# An antibody Fv against an Enterococcus mRNA interferase

The target is an mRNA interferase from Enterococcus, a type of enzyme that cleaves RNA. The binder is an antibody Fv of 220 residues, directed at a site that spans strands, loops and a helical stretch.

Target sequence: MVRQGDILFIDLNPTKGNEMAKKRPCVVVSNDYYNKSFNTVLVMPISSSKKYLEEKFVRSNAFQTVTETQKSKVQGTILCQHIRSVDLLHRSNLEVVDTVTAEMKERLSEITKYFF

Starting heavy and light variable domains: VH: EVQLQESGPSLVKPSQTLSLTCSVTGDNVEYQVWSWIRKFPGNKLEYMGYITYEGEKGYHPSLKSRISITRDTSKNQYYLQLNSVTTEDTATYYCASGNLIVWGAGTTVTVSS VL: DIVLTQSPATLSVTPGDSVSLSCRASQSVKNNLHWYQQKSHESPRLLIKYASTLMSGIPSRFSGSGSGTDFTLSINSVETEDFGMYFCQQNYGELPTFGGGTKLEIK

Modelled complex:
């Protein structure tokens, strides 16, 4: 069972335009009740691009630099504005490879409130 | 637990291509950023380059014309190829995770006639 | 390229001494500066990440400080197992770079 804060590799293809593409790590941001109740989950993709270390991105809550994870396996920047509903069964092998820290999980939850 | 092991020749002649393999166990090579680093005689470390989980690559500017980093997900390995070597390429070569937490044991390569 | 300059190149001390190792970056790396120890015939070992965060399993006598361009690794009461090379490493720029190293040796 996938939980809020879990990181999985998800095939985001196909996409159009400025949508995030490719197989990449994504963090589950939907809560555990939602994840248990529905066949899709809400995720935010992670990018390894170092351009997101530039000041204009670091100052924005939409870009969350990953400095620590529970297993220290995943690095990059969480692109919060690319939040997406995905079917994990059909877009992943359901392998949880890492989990964000409790602090980051709470921060991402707070950030989603700013979209609405 | 993640383990990395370098393999390849210990002696390479000048002008030849150095080819090294990093075998990854305890993790999927597709799921991480992977690096090559070398330590010269005199204890100087040089970051050579990386391959990301998206398949993007970055190389040290002085090596760009002769370096290639690739991976093979079916073998769970990634590779270093360094063309046209000289004696200045004599070093201990390490594979490492992209966050530079997990390192292989290193393999010493001597470039000599 | 972000150049990291470490000083001193060699630091000779007696076990029990407290020491500080310096790393200066050619431009700001914010807190994206990390410290490694490498003993003879071993791979580098990460001691401190992000300037001041001690890695699990590293003795508390190690600490790090600084931000921007000036960073310090401190060892309070050096033990015999601490002798070896120490490298700083930045991961802010396009590519990681390492400092030239400080050799911590017994006086």
């Amino acid at each position: 069972m996938v939980r809020q804060g879990d990181i999985l590799f998800i095939d985001l293809n196909p996409t159009k335009g400025n949508e995030m593409a490719k197989k990449r790590p994504c963090v589950v941001v939907s809560n555990d009740y939602y994840n248990k109740s529905f066949n899709t989950v809400l995720v935010m993709p992670i990018s390894s691009s170092k351009k997101y270390l530039e000041e204009k991105f670091v100052r924005s809550n939409a870009f969350q630099t990953v400095t620590e994870t529970q297993k220290s396996k995943v690095q990059g920047t969480i692109l919060c504005q690319h939040i997406r509903s995905v079917d994990l069964l059909h877009r992943s092998n359901l392998e949880v490879v890492d989990t964000v820290t409790a602090e980051m999980k709470e921060r991402l939850s707070e950030i989603t409130k700013y979209f609405f | 637990e993640v383990q990395l092991q370098e393999s390849g020749p210990s002696l390479v002649k000048p002008s030849q291509t150095l080819s090294l393999t990093c075998s990854v166990t305890g993790d999927n090579v597709e799921y991480q950023v992977w690096s090559w680093i070398r330590k010269f005689p005199g204890n100087k470390l040089e970051y050579m380059g990386y391959i990301t989980y998206e398949g993007e690559k970055g190389y040290h500017p002085s090596l760009k014309s002769r370096i290639s980093i690739t991976r093979d997900t079916s073998k769970n390995q990634y590779y270093l190829q360094l063309n046209s070597v000289t004696t200045e390429d004599t070093a201990t070569y390490y594979c490492a995770s992209g966050n530079l937490i997990v390192w292989g044991a290193g393999t010493t390569v001597t470039v000599s006639s | 390229d972000i150049v990291l300059t470490q000083s001193p190149a060699t630091l000779s001390v007696t076990p029990g001494d407290s020491v500080s190792l310096s790393c200066r970056a050619s431009q700001s790396v914010k807190n994206n500066l990390h410290w490694y120890q490498q003993k003879s015939h071993e791979s580098p070992r990460l001691l401190i990440k992000y300037a001041s965060t001690l890695m699990s399993g590293i003795p508390s006598r190690f600490s790090g400080s600084g931000s921007g361009t000036d960073f310090t690794l401190s060892i309070n009461s050096v033990e015999t197992e601490d002798f070896g090379m120490y490298f700083c490493q930045q991961n802010y720029g396009e590519l990681p770079t390492f400092g030239g190293g400080t050799k911590l040796e017994i006086k």

The site's strands contribute Phe9, Lys23, Arg24, Pro25 and Val97, its loops Lys22, Ser48, Thr67 and Gln75, and its helical part Lys50, Leu53 and Val58, among others. Numbering is sequential along each chain and follows no antibody scheme. Binder residues are marked heavy or light, and all others belong to the target.

Every structure and binding outcome here is a computer prediction, and none has been measured. Each trial modifies the running best and is compared with it.

## 1. Heavy 31, 54 and 99

Changing heavy tyrosine 31 to phenylalanine, heavy glutamate 54 to arginine and heavy asparagine 99 to isoleucine is predicted to weaken binding greatly. The variant has no reliable pose, so only the old contacts offer clues.

Heavy Tyr31, in CDR-H1, lies against Phe9 and Val97 and hydrogen bonds to Asn93, while heavy Asn99, in CDR-H3, bonds to the Ser72 backbone. Neither replacement has a polar side chain. Heavy Glu54, in CDR-H2, forms a salt bridge with Arg24, where arginine would bring like charges together. Any of these could contribute, and the starting design stays.

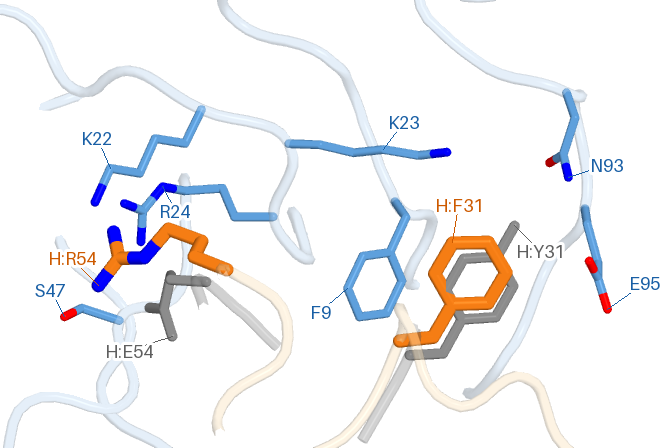
Heavy glutamate 54 to arginine and heavy tyrosine 31 to phenylalanine, overlaid on the earlier pose near Arg24, Phe9 and Asn93, with old side chains gray, new ones orange and target residues blue. Dashes in these pictures mark polar contacts in a single prediction; some don't hold up in repeat predictions, and the text doesn't count them.

## 2. Heavy 53, 56 and 99, light 31

Predicted binding weakens sharply with heavy tyrosine 53 to tryptophan, heavy glutamate 56 to lysine, heavy asparagine 99 to aspartate and light asparagine 31 to aspartate. The model cannot place the variant with confidence, and it is set aside.

In CDR-H2, heavy Tyr53 rests against Phe9, Pro25 and Ser48 and hydrogen bonds to the backbones of Ser48 and Gln75, a setting that tryptophan may overcrowd. Lysine at heavy 56 would turn a salt bridge with Lys22 into repulsion. Heavy 99 gains a charge beside the Ser72 backbone, and light Asn31 has no regular contact to lose.

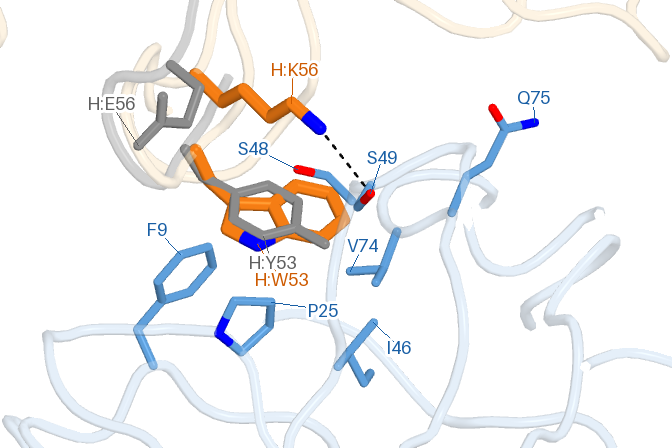
Heavy tyrosine 53 to tryptophan and heavy glutamate 56 to lysine, with Phe9, Pro25, Ser48 and Gln75.

## 3. Heavy 26 and 31, light 50 and 92

Together, heavy glycine 26 to proline, heavy tyrosine 31 to tryptophan, light tyrosine 50 to isoleucine and light tyrosine 92 to aspartate are predicted to weaken binding severely. No dependable pose emerges, and the starting design remains the running best.

Three contacting tyrosines go at once: heavy Tyr31 on Phe9 and Val97, light Tyr50 of CDR-L2 on Thr67, and light Tyr92 of CDR-L3 on Leu53. Aspartate seems a poor partner for a leucine. Heavy Gly26 only brushes Lys73, though proline could distort its loop.

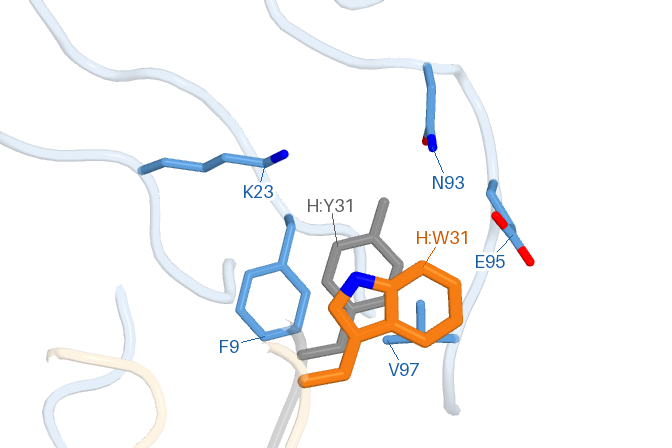
Heavy tyrosine 31 to tryptophan beside Phe9, Asn93, Glu95 and Val97.

## 4. Heavy 30 and 98, light 30 and 32

The combination of heavy glutamate 30 to threonine, heavy glycine 98 to proline, light lysine 30 to arginine and light asparagine 32 to tyrosine is predicted to strengthen binding. All four are carried forward.

In CDR-L1, light Tyr32 packs against Leu53, which the asparagine only grazed. Heavy Tyr31 also gains packing and a hydrogen bond with Glu95. In exchange, heavy 30 loses its salt bridge to Lys23 and light 30 its bridge to Glu55, leaving faint contacts with Phe9 and with Leu53 and Val58, respectively. Heavy 98 no longer brushes Gln75, and heavy Asn99 loses its bond to Ser72.

The new packing may outweigh these losses, since exposed salt bridges often contribute little, but no single substitution can take the credit.

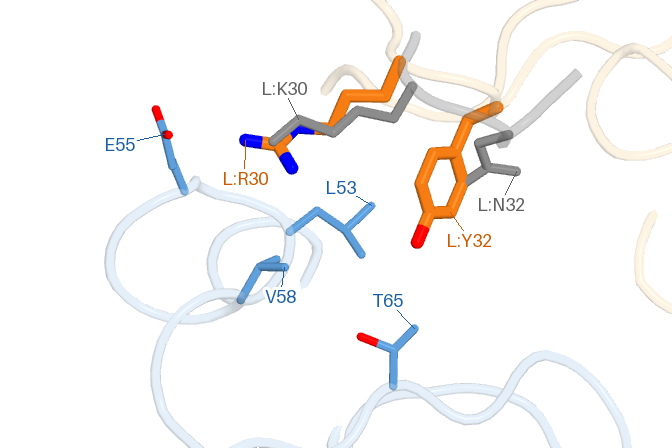
Light lysine 30 to arginine and light asparagine 32 to tyrosine, with Leu53, Glu55 and Val58.

## 5. Light 92

On its own, light tyrosine 92 to leucine strengthens predicted binding and joins the running best. Both side chains pack against Leu53, so this contact does not need an aromatic ring. Leucine may fit its aliphatic partner more snugly, although the contacts show no difference.

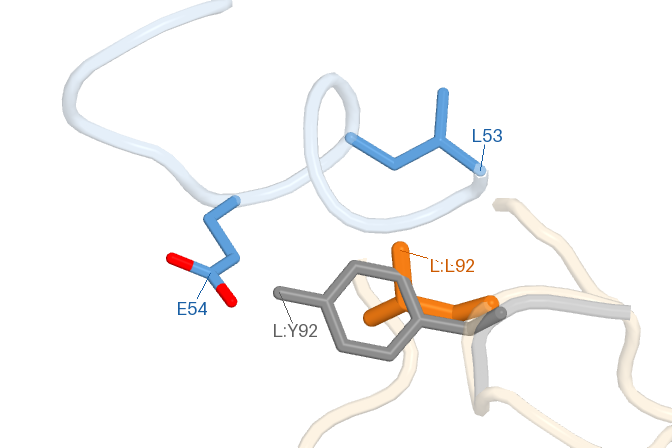
Light tyrosine 92 to leucine next to Leu53 and Glu54.

## 6. Heavy 101

Heavy isoleucine 101 to glutamate is predicted to strengthen binding and is kept. Neither residue at this CDR-H3 position touches the target consistently, so contacts do not explain the gain. An effect on loop shape, or distant attraction to the site's basic residues, is possible.

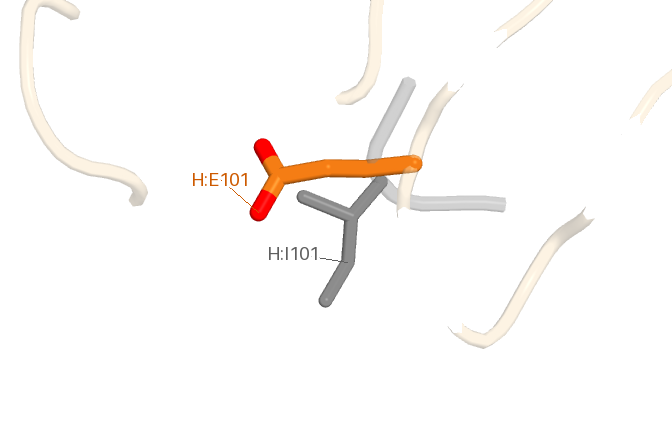
Heavy isoleucine 101 to glutamate, with no target residue near enough to draw.

## 7. Heavy 53, light 50 and 91

With heavy tyrosine 53 to arginine, light tyrosine 50 to serine and light asparagine 91 to glutamate, binding is predicted to weaken greatly. The pose is uncertain, and the substitutions are dropped.

Arginine would put a flexible, charged side chain where the ring of heavy Tyr53 fits among Phe9, Pro25, Ser47 and Ser48. Serine offers Thr67 much less surface than light Tyr50 does. Light Asn91 hydrogen bonds to Lys50, and although glutamate could in principle pair with that lysine, any benefit is invisible here.

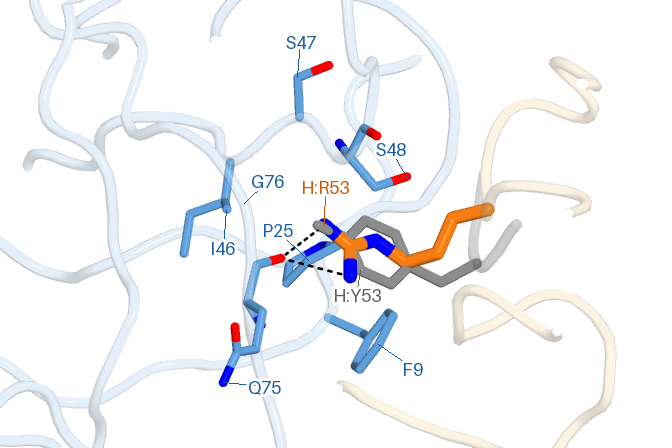
Heavy tyrosine 53 to arginine among Phe9, Pro25, Ser48 and Gln75.

## 8. Heavy 54 and 100, light 94 and 96

A large weakening is predicted for heavy glutamate 54 to arginine, heavy leucine 100 to lysine, light glutamate 94 to glutamine and light proline 96 to isoleucine. The variant finds no convincing pose and is not kept.

Heavy Leu100 makes no steady contact, and light Glu94 and light Pro96 only skim Lys50. Suspicion therefore falls on heavy 54, again reversed in charge beside Arg24. The set also makes the binder more positive overall, which probably suits this basic site poorly.

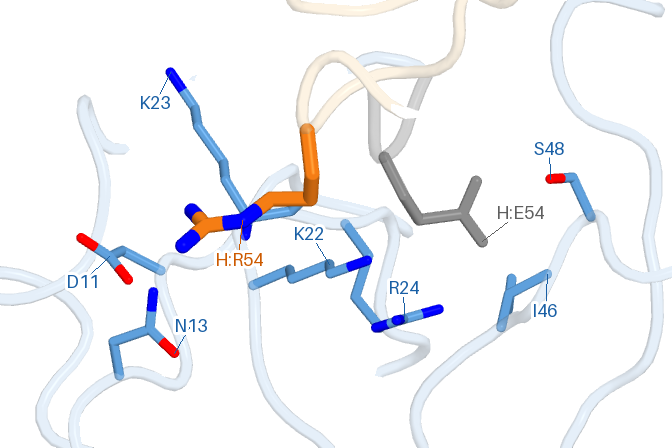
Heavy glutamate 54 to arginine, overlaid on the earlier pose near Lys22, Arg24 and Ser48.

## 9. Heavy 54 and 99, light 50

Heavy glutamate 54 to serine, heavy asparagine 99 to methionine and light tyrosine 50 to threonine are predicted to weaken binding markedly. With no trustworthy pose, they leave the running best unchanged.

Serine brings no repulsion, but it cannot form the salt bridge to Arg24 and is probably too short for glutamate's hydrogen bonds to Ser48. Heavy Asn99 by now only grazes Gln75. The loss of the light Tyr50 ring from Thr67 is another plausible cause.

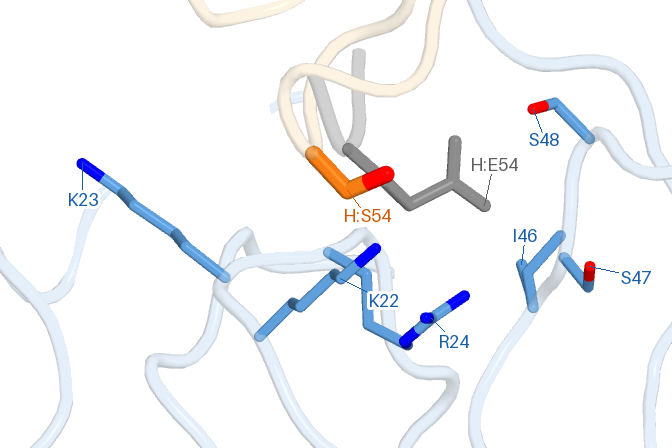
Heavy glutamate 54 to serine, overlaid on the earlier pose with Arg24 and Ser48.

## 10. Heavy 33, light 94 and 96

Binding is predicted to strengthen with heavy valine 33 to isoleucine, light glutamate 94 to aspartate and light proline 96 to serine, and all three are retained.

Heavy 33, in CDR-H1, makes marginal contact with Ser48 before and after, as both CDR-L3 positions do with Lys50. The contacts leave the gain unexplained. Isoleucine may fill a little more space, while aspartate preserves the negative charge near the lysine.

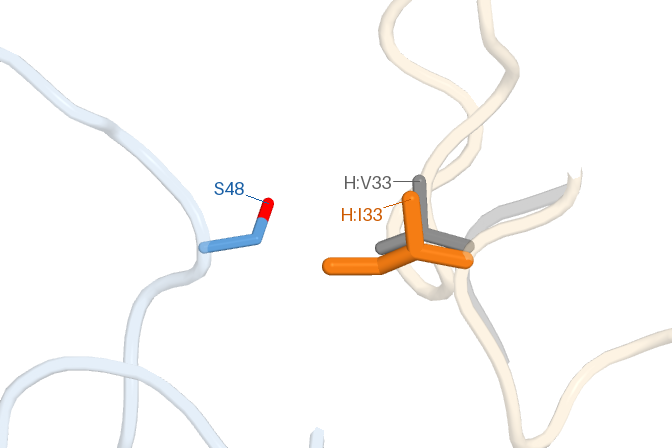
Heavy valine 33 to isoleucine beside Ser48.

## 11. Heavy 56 and 57, light 93

Changing heavy glutamate 56 to aspartate, heavy lysine 57 to threonine and light glycine 93 to alanine strengthens predicted binding, giving a new running best.

The shorter acid at heavy 56 keeps the salt bridge to Lys22, and the backbone of light 93 still hydrogen bonds to Lys50. Heavy 57 stays clear of the target. Removing a positive charge or stiffening CDR-L3 might help, but the unchanged contacts cannot say which.

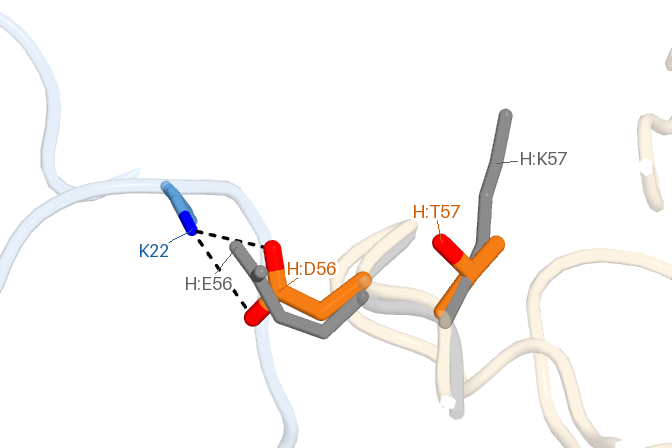
Heavy glutamate 56 to aspartate and heavy lysine 57 to threonine, with Lys22.

## 12. Light 32

Light tyrosine 32 to valine is predicted to weaken binding, so tyrosine stays. Tyrosine packs against Leu53, whereas valine makes no lasting contact with the target. Hydrophobicity alone appears insufficient: the side chain must also reach the leucine, as the original asparagine scarcely did.

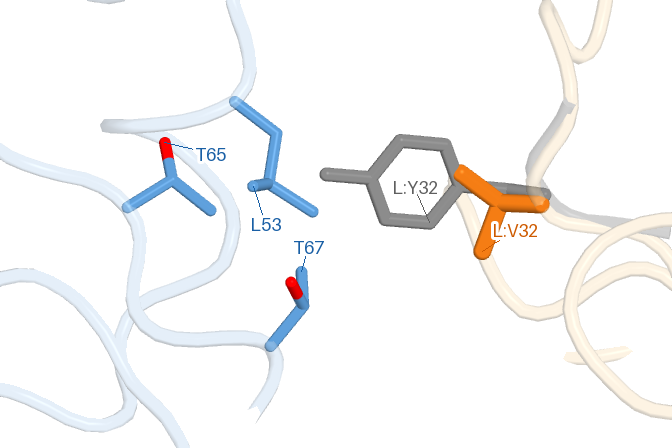
Light tyrosine 32 to valine near Leu53, Thr65 and Thr67.

## 13. Heavy 54

Predicted binding weakens greatly when the only substitution is heavy glutamate 54 to isoleucine, and glutamate is retained.

Isoleucine packs against Lys22 and Arg24 but forfeits the salt bridge and the hydrogen bonds to Ser48's side chain and backbone. The loss spreads: heavy Ile33 and heavy Thr52 no longer pack on Ser48, and heavy Tyr53 loses its bond to that residue's backbone. New packing between heavy Gln32 and Lys73 does not compensate. The carboxylate thus seems to hold its neighbors in place against Ser48.

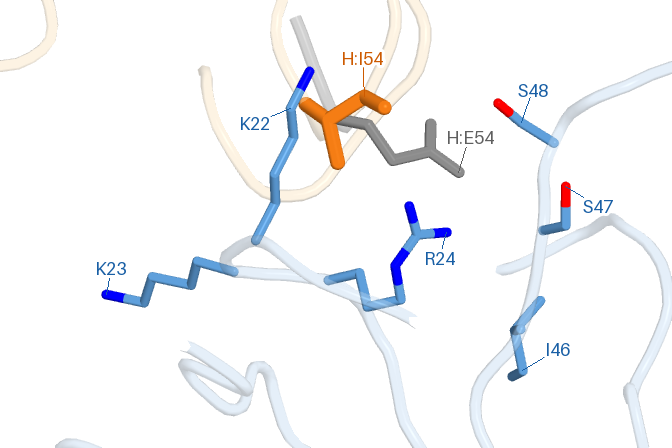
Heavy glutamate 54 to isoleucine among Lys22, Arg24 and Ser48.

## 14. Heavy 54 and 56, light 91

Heavy glutamate 54 to aspartate, heavy aspartate 56 to tyrosine and light asparagine 91 to aspartate are predicted to weaken binding severely. The model settles on no clear pose, and none is adopted.

Aspartate at heavy 54 keeps the charge but may be too short to span Arg24 and Ser48. This is unproven, because heavy 56 also loses the acid that pairs with Lys22, and light 91 changes its partner group for Lys50.

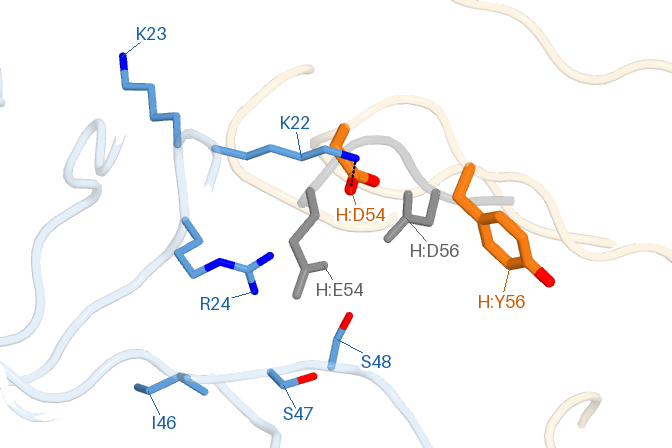
Heavy glutamate 54 to aspartate and heavy aspartate 56 to tyrosine, with Lys22, Arg24 and Ser48.

## 15. Heavy 30 and 53, light 32 and 94

For heavy threonine 30 to alanine, heavy tyrosine 53 to glycine, light tyrosine 32 to methionine and light aspartate 94 to serine, the prediction is much weaker binding. The variant lacks a credible pose and is discarded.

Glycine removes the ring that sits against Phe9 and Pro25, and methionine replaces the one against Leu53. These seem likelier causes than heavy 30 and light 94, which have only glancing contacts with Phe9 and Lys50.

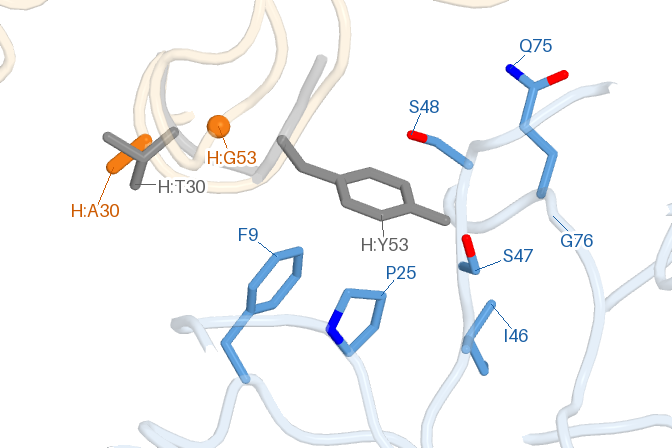
Heavy tyrosine 53 to glycine and heavy threonine 30 to alanine, overlaid on the earlier pose near Phe9, Pro25 and Ser48.

## The final design

The best design is the one from trial 11, which carries the substitutions of trials 4, 5, 6, 10 and 11. It is predicted to bind far more strongly than the start, with a confidently modelled interface. In that model, heavy Ile33 packs against Ser48 and light Arg30 hydrogen bonds to the Leu53 backbone.

Final sequence: VH: EVQLQESGPSLVKPSQTLSLTCSVTGDNVTYQIWSWIRKFPGNKLEYMGYITYEGDTGYHPSLKSRISITRDTSKNQYYLQLNSVTTEDTATYYCASPNLEVWGAGTTVTVSS VL: DIVLTQSPATLSVTPGDSVSLSCRASQSVRNYLHWYQQKSHESPRLLIKYASTLMSGIPSRFSGSGSGTDFTLSINSVETEDFGMYFCQQNLADLSTFGGGTKLEIK

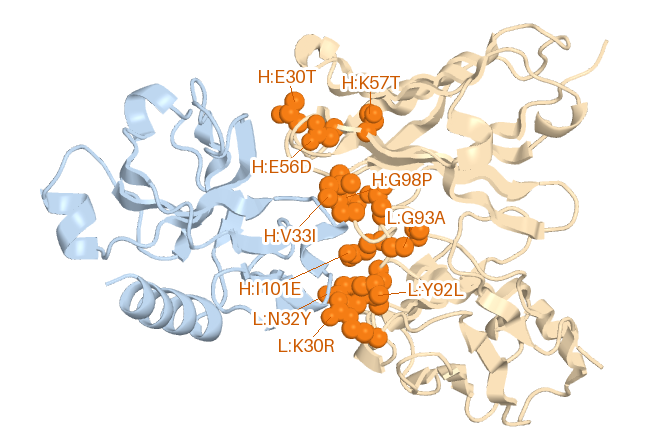
The whole final complex, with the target pale blue, the binder pale orange and side chains that differ from the start as orange spheres.

## What the predictions favor

On the heavy chain, the predictions favor acids facing the target's basic residues: glutamate at heavy 54 for Arg24 and Ser48, and aspartate or glutamate at heavy 56 for Lys22. Heavy Glu54 has the firmest support, since replacing it alone causes a large predicted loss. Heavy Tyr31 and heavy Tyr53 supply both packing around Phe9 and hydrogen bonds.

On the light chain, the preference is for side chains that reach and cover Leu53, with tyrosine at light 32 and leucine at light 92. Light Tyr50 covers Thr67, while light Asn91 and the backbone of light 93 engage Lys50. Like the two heavy tyrosines, light Tyr50 and light Asn91 are only ever replaced in groups, so their individual importance is inferred.

The changes to avoid are positive charge opposite Lys22 or Arg24, a nonpolar residue at heavy 54, a short side chain at light 32, and replacing several of the central contacts at once. The predicted gains come from refining the Leu53 patch and the edges of the interface while heavy Tyr53 and heavy Glu54 stay in place.